The binder covers a mostly helical surface of PilW, a type IV pilus biogenesis and stability protein from Pseudomonadota, along with neighboring loops.

Target sequence: MLTACDPAAGPSSNKNIRPSRGTNEVAQANLNLAIAYLKEGKYENALENLEKAKLADPGHSATYNVLGLLYQQINEPKKAEQNYKKAISLNSNDSSTMNNYGNFLCGQDRLEEALNTFSNAANNPLYATPEIALTNAGSCLYNNHKKSEAKEKFQEALQINPKVPQALIRMSEFALDDFNYLSARAYLQRFQEVSRHTARSLWLGIQIERELGDKDAVSSYALLLKNSFPDSDETAILLESKVK

Starting 94-residue minibinder: SFSDGVDFGKGITDDIPAWLKDFKELAKEKGLDGKADYVLIFVLIELQRGETLEEILDEMVEEVRSNPEYAPHAEDFREIYREALRRYRRRRRQ

In silico complex, binder last:
């Protein structure tokens, strides 16, 4: 007989009975705590919990993804890459790790490897957010002076998710550089609908509206920039240009 | 910032990391930051099992009381948990 009623069990539920911890459960909990420490910049605490996660379950691939992120952050690139590769070897369909590894490769000036890795991440049909990898690929191409290819990646990302703020602001910048000022304004307006302004987006607004001759819009953007981001480089540039 | 373009993978929702930060800060205010991880590991395991932060409170207090090293702090951790839960509820109402 597989089931026997426990007459001592109350009507509430089995919630008062705490099952023993599994090795995977312990690994994931330590990993989640380490991520919280990483976001706070507490790298020693993060590493301690990552080592506990690894000891609890050495096959838990997500542990090695986050170790890769930690070692990248503290400028240990050999250890970062070893851990990213370990995570992918344990789970060959891990698009989250491939996205992060692509960013790492790009920061190491390994452009072709980065692009292939982002493509592998984005082409996985089980990846919930492939537009992240496409946007990162676009940023990597842009930083490597491949403007036309970067534009294509941002457009591809926006076909999947039309509200990606990083792609919208970059497309606005491309339009400005190409003297397409109305398109630049339209992209920036779309950015404003889905994201709060940054110093960069306000500075971009100033540049666009200067070209369009809308002095009231320029004054409004400039006031917001100075008031919201007084210590930004963009505010410094604005204040230095006032003598014009 | 650490978060731009980074993908931590499937895990807890974005508002749970904010709750964890609040819990740790509140624990630090009571001088309990060195003991907070024990409690947080319990809470995280119960979250992974499908429990809500609301459902875990009494279970967390019982877990703390069952461990002699942590039992003297059970009411402090109850108070810390309740305040962190209050902040979490406010964020969800927006």
């Amino acid at each position: 007989m597989l089931t026997a009623c426990d007459p001592a069990a109350g009507p509430s539920s089995n919630k008062n009975i705490r099952p023993s911890r599994g090795t995977n459960e312990v690994a994931q909990a330590n990993l989640n705590l380490a991520i919280a420490y990483l976001k706070e910049g507490k790298y020693e605490n993060a590493l301690e919990n990552l080592e506990k996660a690894k000891l609890a379950d050495p096959g838990h691939s997500a542990t090695y993804n986050v170790l890769g992120l930690l070692y990248q952050q503290i400028n240990e690139p050999k250890k970062a890459e070893q851990n990213y590769k370990k995570a992918i070897s344990l789970n060959s369909n891990d698009s989250s790790t491939m996205n992060n590894y692509g960013n790492f490769l790009c920061g190491q000036d390994r452009l072709e490897e980065a692009l292939n890795t982002f493509s592998n991440a984005a082409n996985n049909p089980l990846y919930a957010t492939p537009e992240i990898a496409l946007t990162n690929a676009g940023s990597c191409l842009y930083n490597n002076h491949k403007k036309s290819e970067a534009k294509e990646k941002f457009q591809e990302a926006l076909q999947i998710n039309p509200k990606v703020p990083q792609a919208l602001i970059r497309m606005s910048e491309f339009a400005l550089d190409d003297f397409n000022y109305l398109s630049a304004r339209a992209y920036l307006q779309r950015f404003q609908e889905v994201s709060r302004h940054t110093a960069r987006s306000l500075w971009l607004g100033i540049q666009i509206e200067r070209e369009l001759g809308d002095k009231d819009a320029v004054s409004s953007y400039a006031l917001l920039l100075k008031n919201s981001f007084p210590d930004s480089d963009e505010t410094a540039i604005l204040l230095e240009s006032k003598v014009k | 910032s650490f978060s731009d373009g980074v993908d931590f993978g499937k895990g807890i929702t974005d508002d749970i990391p904010a709750w964890l930060k609040d819990f740790k800060e509140l624990a630090k205010e009571k001088g309990l930051d060195g003991k907070a991880d024990y409690v947080l590991i319990f809470v995280l395991i119960e979250l992974q099992r499908g429990e809500t932060l609301e459902e875990i409170l009494d279970e967390m207090v019982e877990e703390v009381r069952s461990n002699p090293e942590y039992a003297p702090h059970a009411e402090d951790f109850r108070e810390i948990y309740r305040e962190a839960l209050r902040r979490y509820r406010r964020r969800r109402r927006q």

All structures and binding verdicts here come from computation, not measurement. Each variant makes replacements in the binder and is compared with the parent sequence, the best design so far. Replacements are discarded unless noted.

Binder Val6, in the N-terminal loop, touches target Leu69. Binder Arg49, in helix 2, hydrogen-bonds to the backbone of target Pro19 and Ser20 and forms a salt bridge with Glu25. What do Val6Leu and Arg49Asn do together?

Prediction: The pair is predicted to weaken binding. Leu6 still meets target Leu69, but Asn49 only grazes Glu25. Losing arginine's reach and charge is a plausible cause, though Leu6 may contribute.

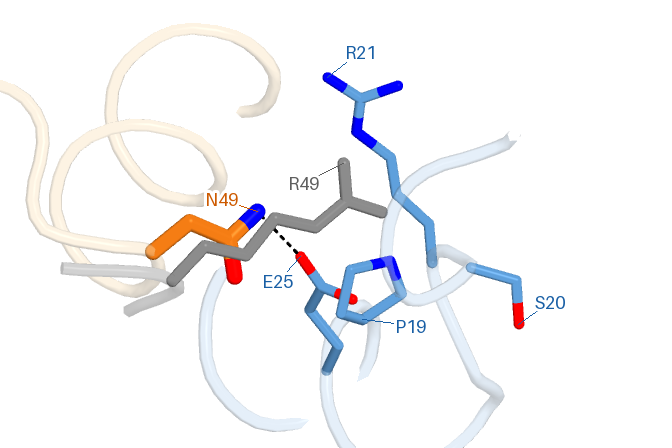
Arg49Asn is shown with target Pro19, Ser20, Arg21 and Glu25, with the old side chain gray, the new one orange and target residues blue. The close-ups each come from a single predicted structure, whose polar contacts are dashed; some don't hold up in repeat predictions, and the text doesn't count them.

The backbone of binder loop residue Gly5 hydrogen-bonds to target Asn99, Asn103 and Asn136. How does Gly5Gln fare alongside Arg49Gln, at the partner of target Glu25?

Prediction: Predicted binding is greatly reduced. The binder can no longer be placed reliably, so its contacts cannot be read, and this variant cannot divide the blame.

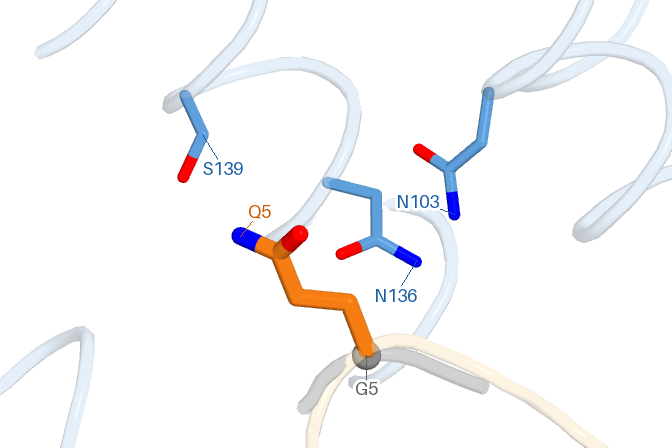
Gly5Gln is shown with target Asn103, Asn136 and Ser139.

Binder Leu20, in helix 1, lightly brushes target Asn32 and Ala36, while Glu62, in helix 3, pairs with target Arg18. What follows from Leu20Ala with Glu62Val?

Prediction: The combination is computed to be strongly unfavorable. Neither new residue keeps a steady target contact. Binder Glu46 takes over Arg18, but Lys24 loses its salt bridge to target Glu40, and packing against Tyr37 and Asn32 loosens. The smaller Ala20 may support the binder's helices less well, although neither replacement is tested alone.

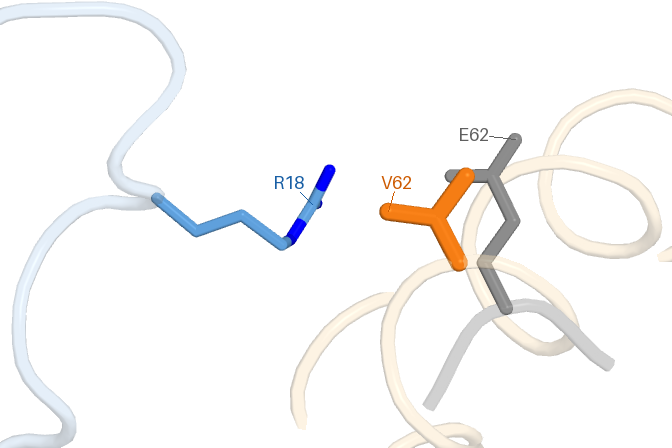
Glu62Val is shown with target Arg18.

Binder Phe8, in the N-terminal loop, rests against target Ile35, Lys39 and Leu69. What is the effect of Phe8Val?

Prediction: Phe8Val is predicted to weaken binding. Of those target residues, valine reaches only Ile35, and binder Phe2 shifts from target Gln73 to Lys39. The patch probably needs a larger nonpolar side chain to span it.

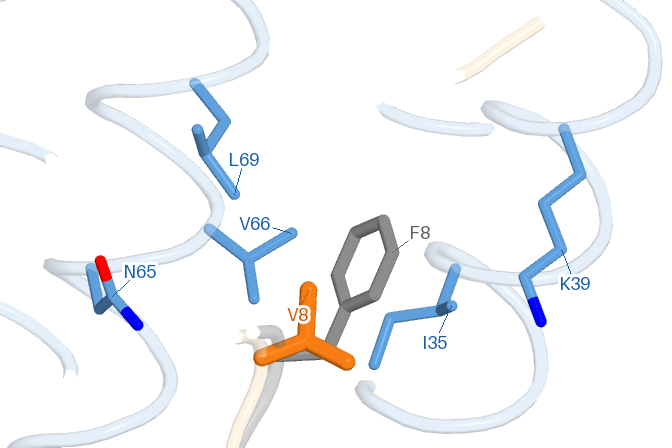
Phe8Val is shown with target Ile35, Lys39 and Leu69.

Binder Gln48, in helix 2, hydrogen-bonds to target Asn32 and the backbone of Glu25 and Ala29. Binder Glu55, in helix 3, has no stable target contact. How do Gln48His and Glu55Asp affect binding?

Prediction: Predicted binding is reduced. His48 merely skims target Glu25 and Gln28, and Asp55 remains out of contact. A rigid ring likely cannot reproduce the hydrogen bonds of glutamine's flexible amide, though Asp55 could also matter.

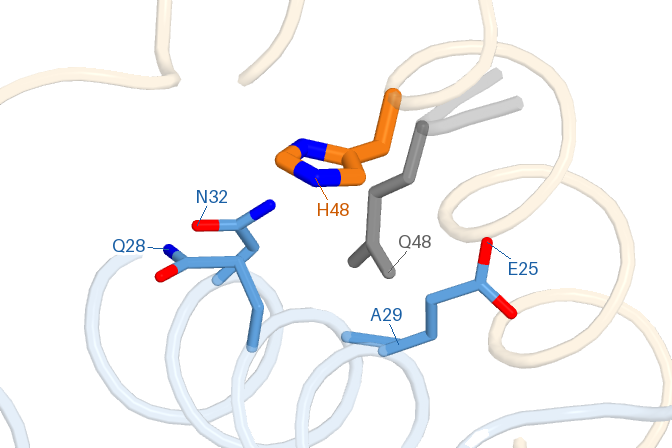
Gln48His is shown with target Glu25, Gln28, Ala29 and Asn32.

What happens with Phe8Lys, at the binder loop position spanning target Ile35, Lys39 and Leu69?

Prediction: This replacement is computed to be unfavorable. Lys8 touches only target Lys39, and binder Asp7 loses its backbone hydrogen bond to target Asn65. Like valine, lysine apparently fails to cover the nonpolar patch, and it brings a positive charge beside another.

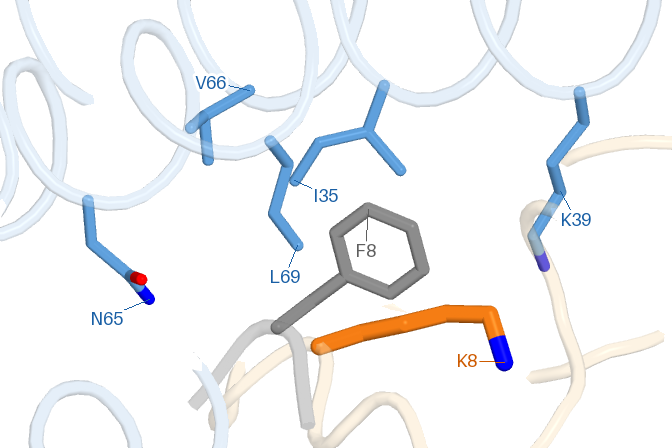
Phe8Lys is shown with target Ile35, Lys39 and Leu69.

Binder Gly5 offers its backbone to target asparagines, and Phe8 covers target Ile35, Lys39 and Leu69. Where does Gly5Asp with Phe8Leu lead?

Prediction: Together they are predicted to weaken binding. Asp5 preserves the backbone hydrogen bonds. Leu8 retains target Ile35 and Leu69 but misses Lys39, and the bond from binder Asp7 to target Asn65 disappears. This fits a preference for the broad aromatic ring, without clearing Asp5.

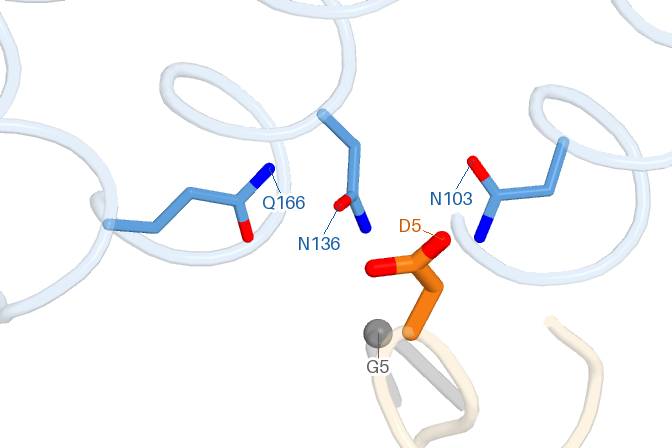
Gly5Asp is shown with target Asn103, Asn136 and Gln166.

Binder Asp37, in helix 2, lies against target Leu33 and Tyr37 and hydrogen-bonds to the tyrosine. What does Asp37Val do?

Prediction: Predicted binding falls sharply, and the model finds no dependable arrangement for the complex. Valine cannot accept the tyrosine's hydrogen bond, and its branched shape may suit the helix less well. Either could explain the loss.

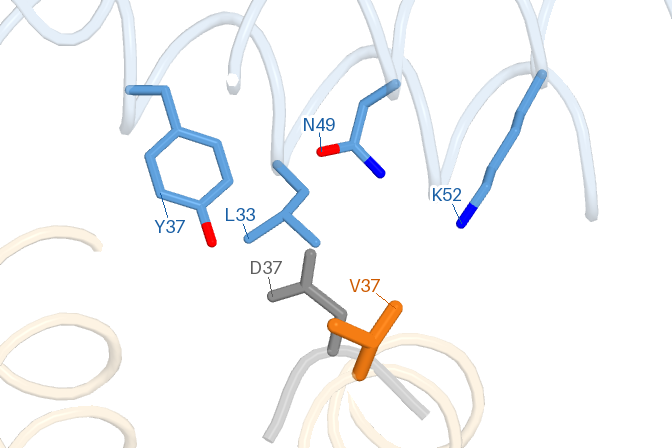
Asp37Val is shown with target Leu33, Tyr37, Asn49 and Lys52.

Binder loop residue Phe2 contacts target Leu38, Leu69 and Gln73. Binder Lys24, in helix 1, touches target Tyr37 and pairs with Glu40. What comes of Phe2Leu and Lys24Arg?

Prediction: The variant is computed to be unfavorable. Leu2 trades target Leu69 for Lys39. Arg24 keeps the old contacts but approaches the positive charge of target Lys42. Poorer packing, repulsion or both may be responsible.

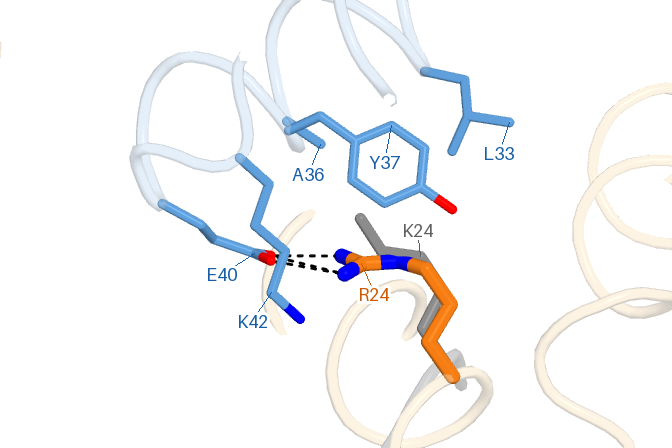
Lys24Arg is shown with target Tyr37, Glu40 and Lys42.

Binder Glu51 sits in the loop after helix 2, without a lasting target contact. How does Glu51Val compare?

Prediction: Predicted binding is essentially unchanged, and the parent sequence stays. Val51 also makes no steady contact. The salt bridge from binder Glu62 to target Arg18 vanishes at no clear cost, suggesting that it matters little.

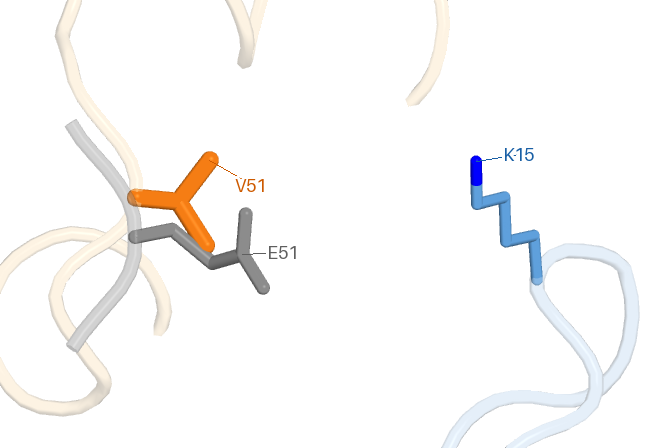
Glu51Val is shown with target Lys15.

Binder Arg49 reaches from helix 2 to target Pro19, Ser20 and Glu25. What does Arg49Gln do by itself?

Prediction: It is predicted to weaken binding. Gln49 just brushes target Pro19, losing the salt bridge and backbone hydrogen bonds. As with asparagine, a neutral amide seems a poor substitute beside target Glu25. The loss is milder than with Gly5Gln included, which implicates that replacement too.

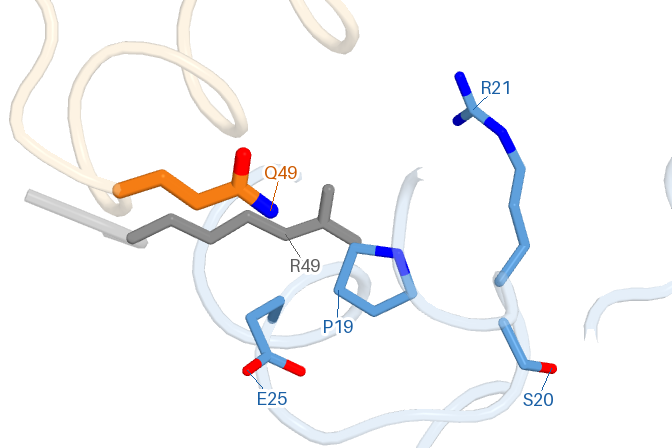
Arg49Gln is shown with target Pro19, Ser20, Arg21 and Glu25.

In helix 2, binder Ile41 nestles against target Ala29, Asn30 and Leu33, and Arg49 pairs with target Glu25. What results from Ile41Val with Arg49Glu?

Prediction: The pair is computed to be highly unfavorable, leaving the binder's placement uncertain. Glu49 could repel target Glu25, while the shorter Val41 could leave a gap. Their effects cannot be separated.

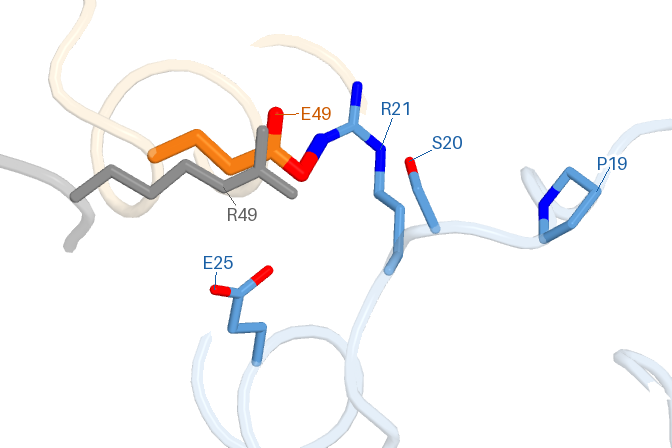
Arg49Glu is shown with target Pro19, Ser20, Arg21 and Glu25.

Binder loop residues Thr13 and Asn67 have no consistent contact with the target. What do Thr13Ser and Asn67Asp bring?

Prediction: Predicted binding is improved, and both replacements enter the parent sequence. Neither new residue touches the target steadily in this model, so contacts do not explain the gain or show which replacement supplies it.

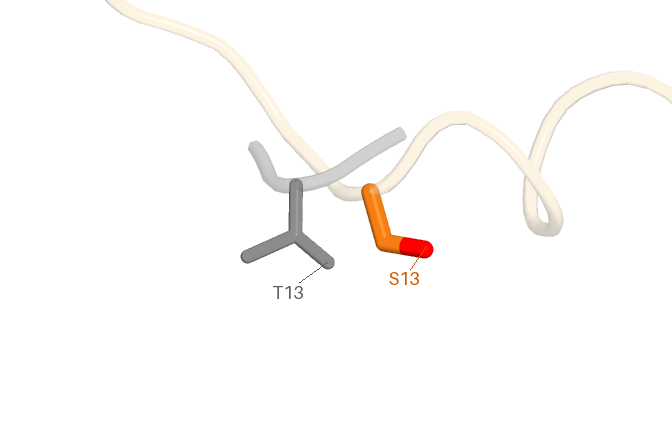
Thr13Ser is shown with no target residue close enough to draw.

In the binder's N-terminal loop, Phe2 meets target Leu38, Leu69 and Gln73, and Gly5 bonds to target asparagines. How does Phe2Ala with Gly5Arg fare?

Prediction: Predicted binding is reduced. Ala2 loses contact with the target. Arg5 keeps the backbone hydrogen bonds and adds packing against target Asn103 and Asn136. The missing ring is a likely cause, although every variant replacing Gly5 also has weaker predicted binding.

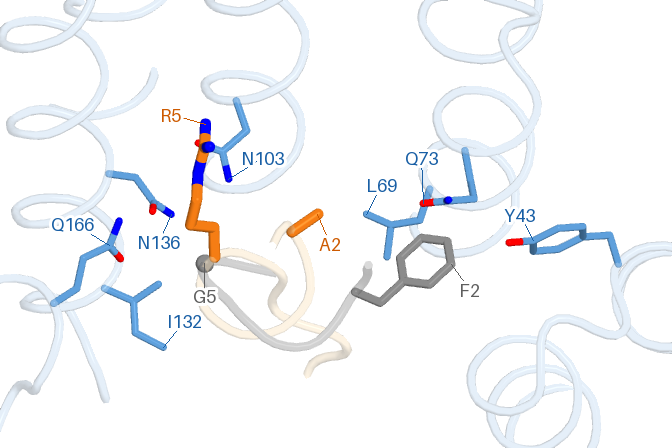
Gly5Arg and Phe2Ala are shown with target Leu69, Gln73, Asn103 and Asn136.

Binder Pro17, in helix 1, sits against target Ala36. What is the effect of Pro17Val?

Prediction: Pro17Val is predicted to strengthen binding and joins the parent sequence. Val17 still touches target Ala36, while binder Arg49 loses contact with target Pro19. The contacts offer no clear explanation, but removing proline's backbone constraint may let the helix settle better.

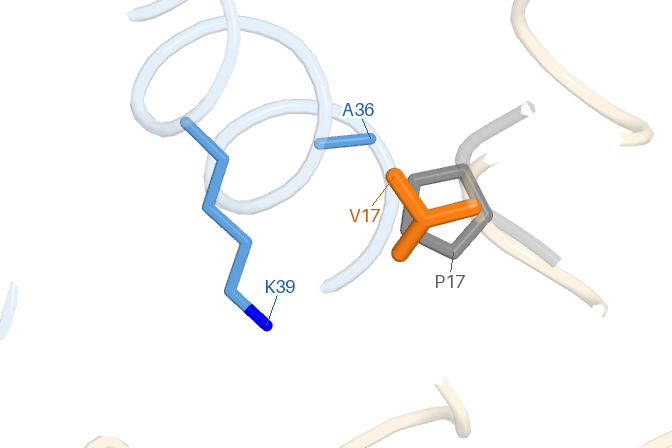
Pro17Val is shown with target Ala36 and Lys39.

The best design carries Thr13Ser, Pro17Val and Asn67Asp. Its predicted binding is greatly improved over the start, and its interface is modelled with confidence. In this complex, binder Asp67 and Glu69 form salt bridges with target Lys15, and binder Asp14 pairs with target Lys39.

Final sequence: SFSDGVDFGKGISDDIVAWLKDFKELAKEKGLDGKADYVLIFVLIELQRGETLEEILDEMVEEVRSDPEYAPHAEDFREIYREALRRYRRRRRQ

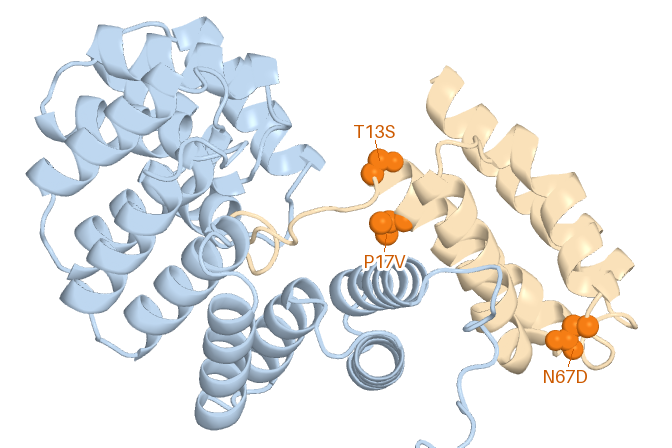
The whole final complex is shown with the target pale blue, the binder pale orange and side chains that differ from the start as orange spheres.

For this target, the predictions favor aromatic rings at binder positions 8 and, less certainly, 2, covering target Ile35, Leu38, Lys39 and Leu69. Glycine remains the safest choice at position 5, where the backbone meets target asparagines. Along binder helix 2, they favor Asp37 for hydrogen bonding to target Tyr37, Gln48 for target Asn32 and nearby backbone, and positively charged Arg49 for target Glu25. Between these, nonpolar Leu40, Ile41, Leu44 and Ile45 cover the target helix around Ala29 and Leu33, though their individual importance is untested. Valine is preferred to proline at binder position 17, and Ser13 and Asp67 are supported as a pair.

The predictions argue against small or positively charged side chains at binder position 8, valine at 37, and neutral amides or, probably, acids at 49.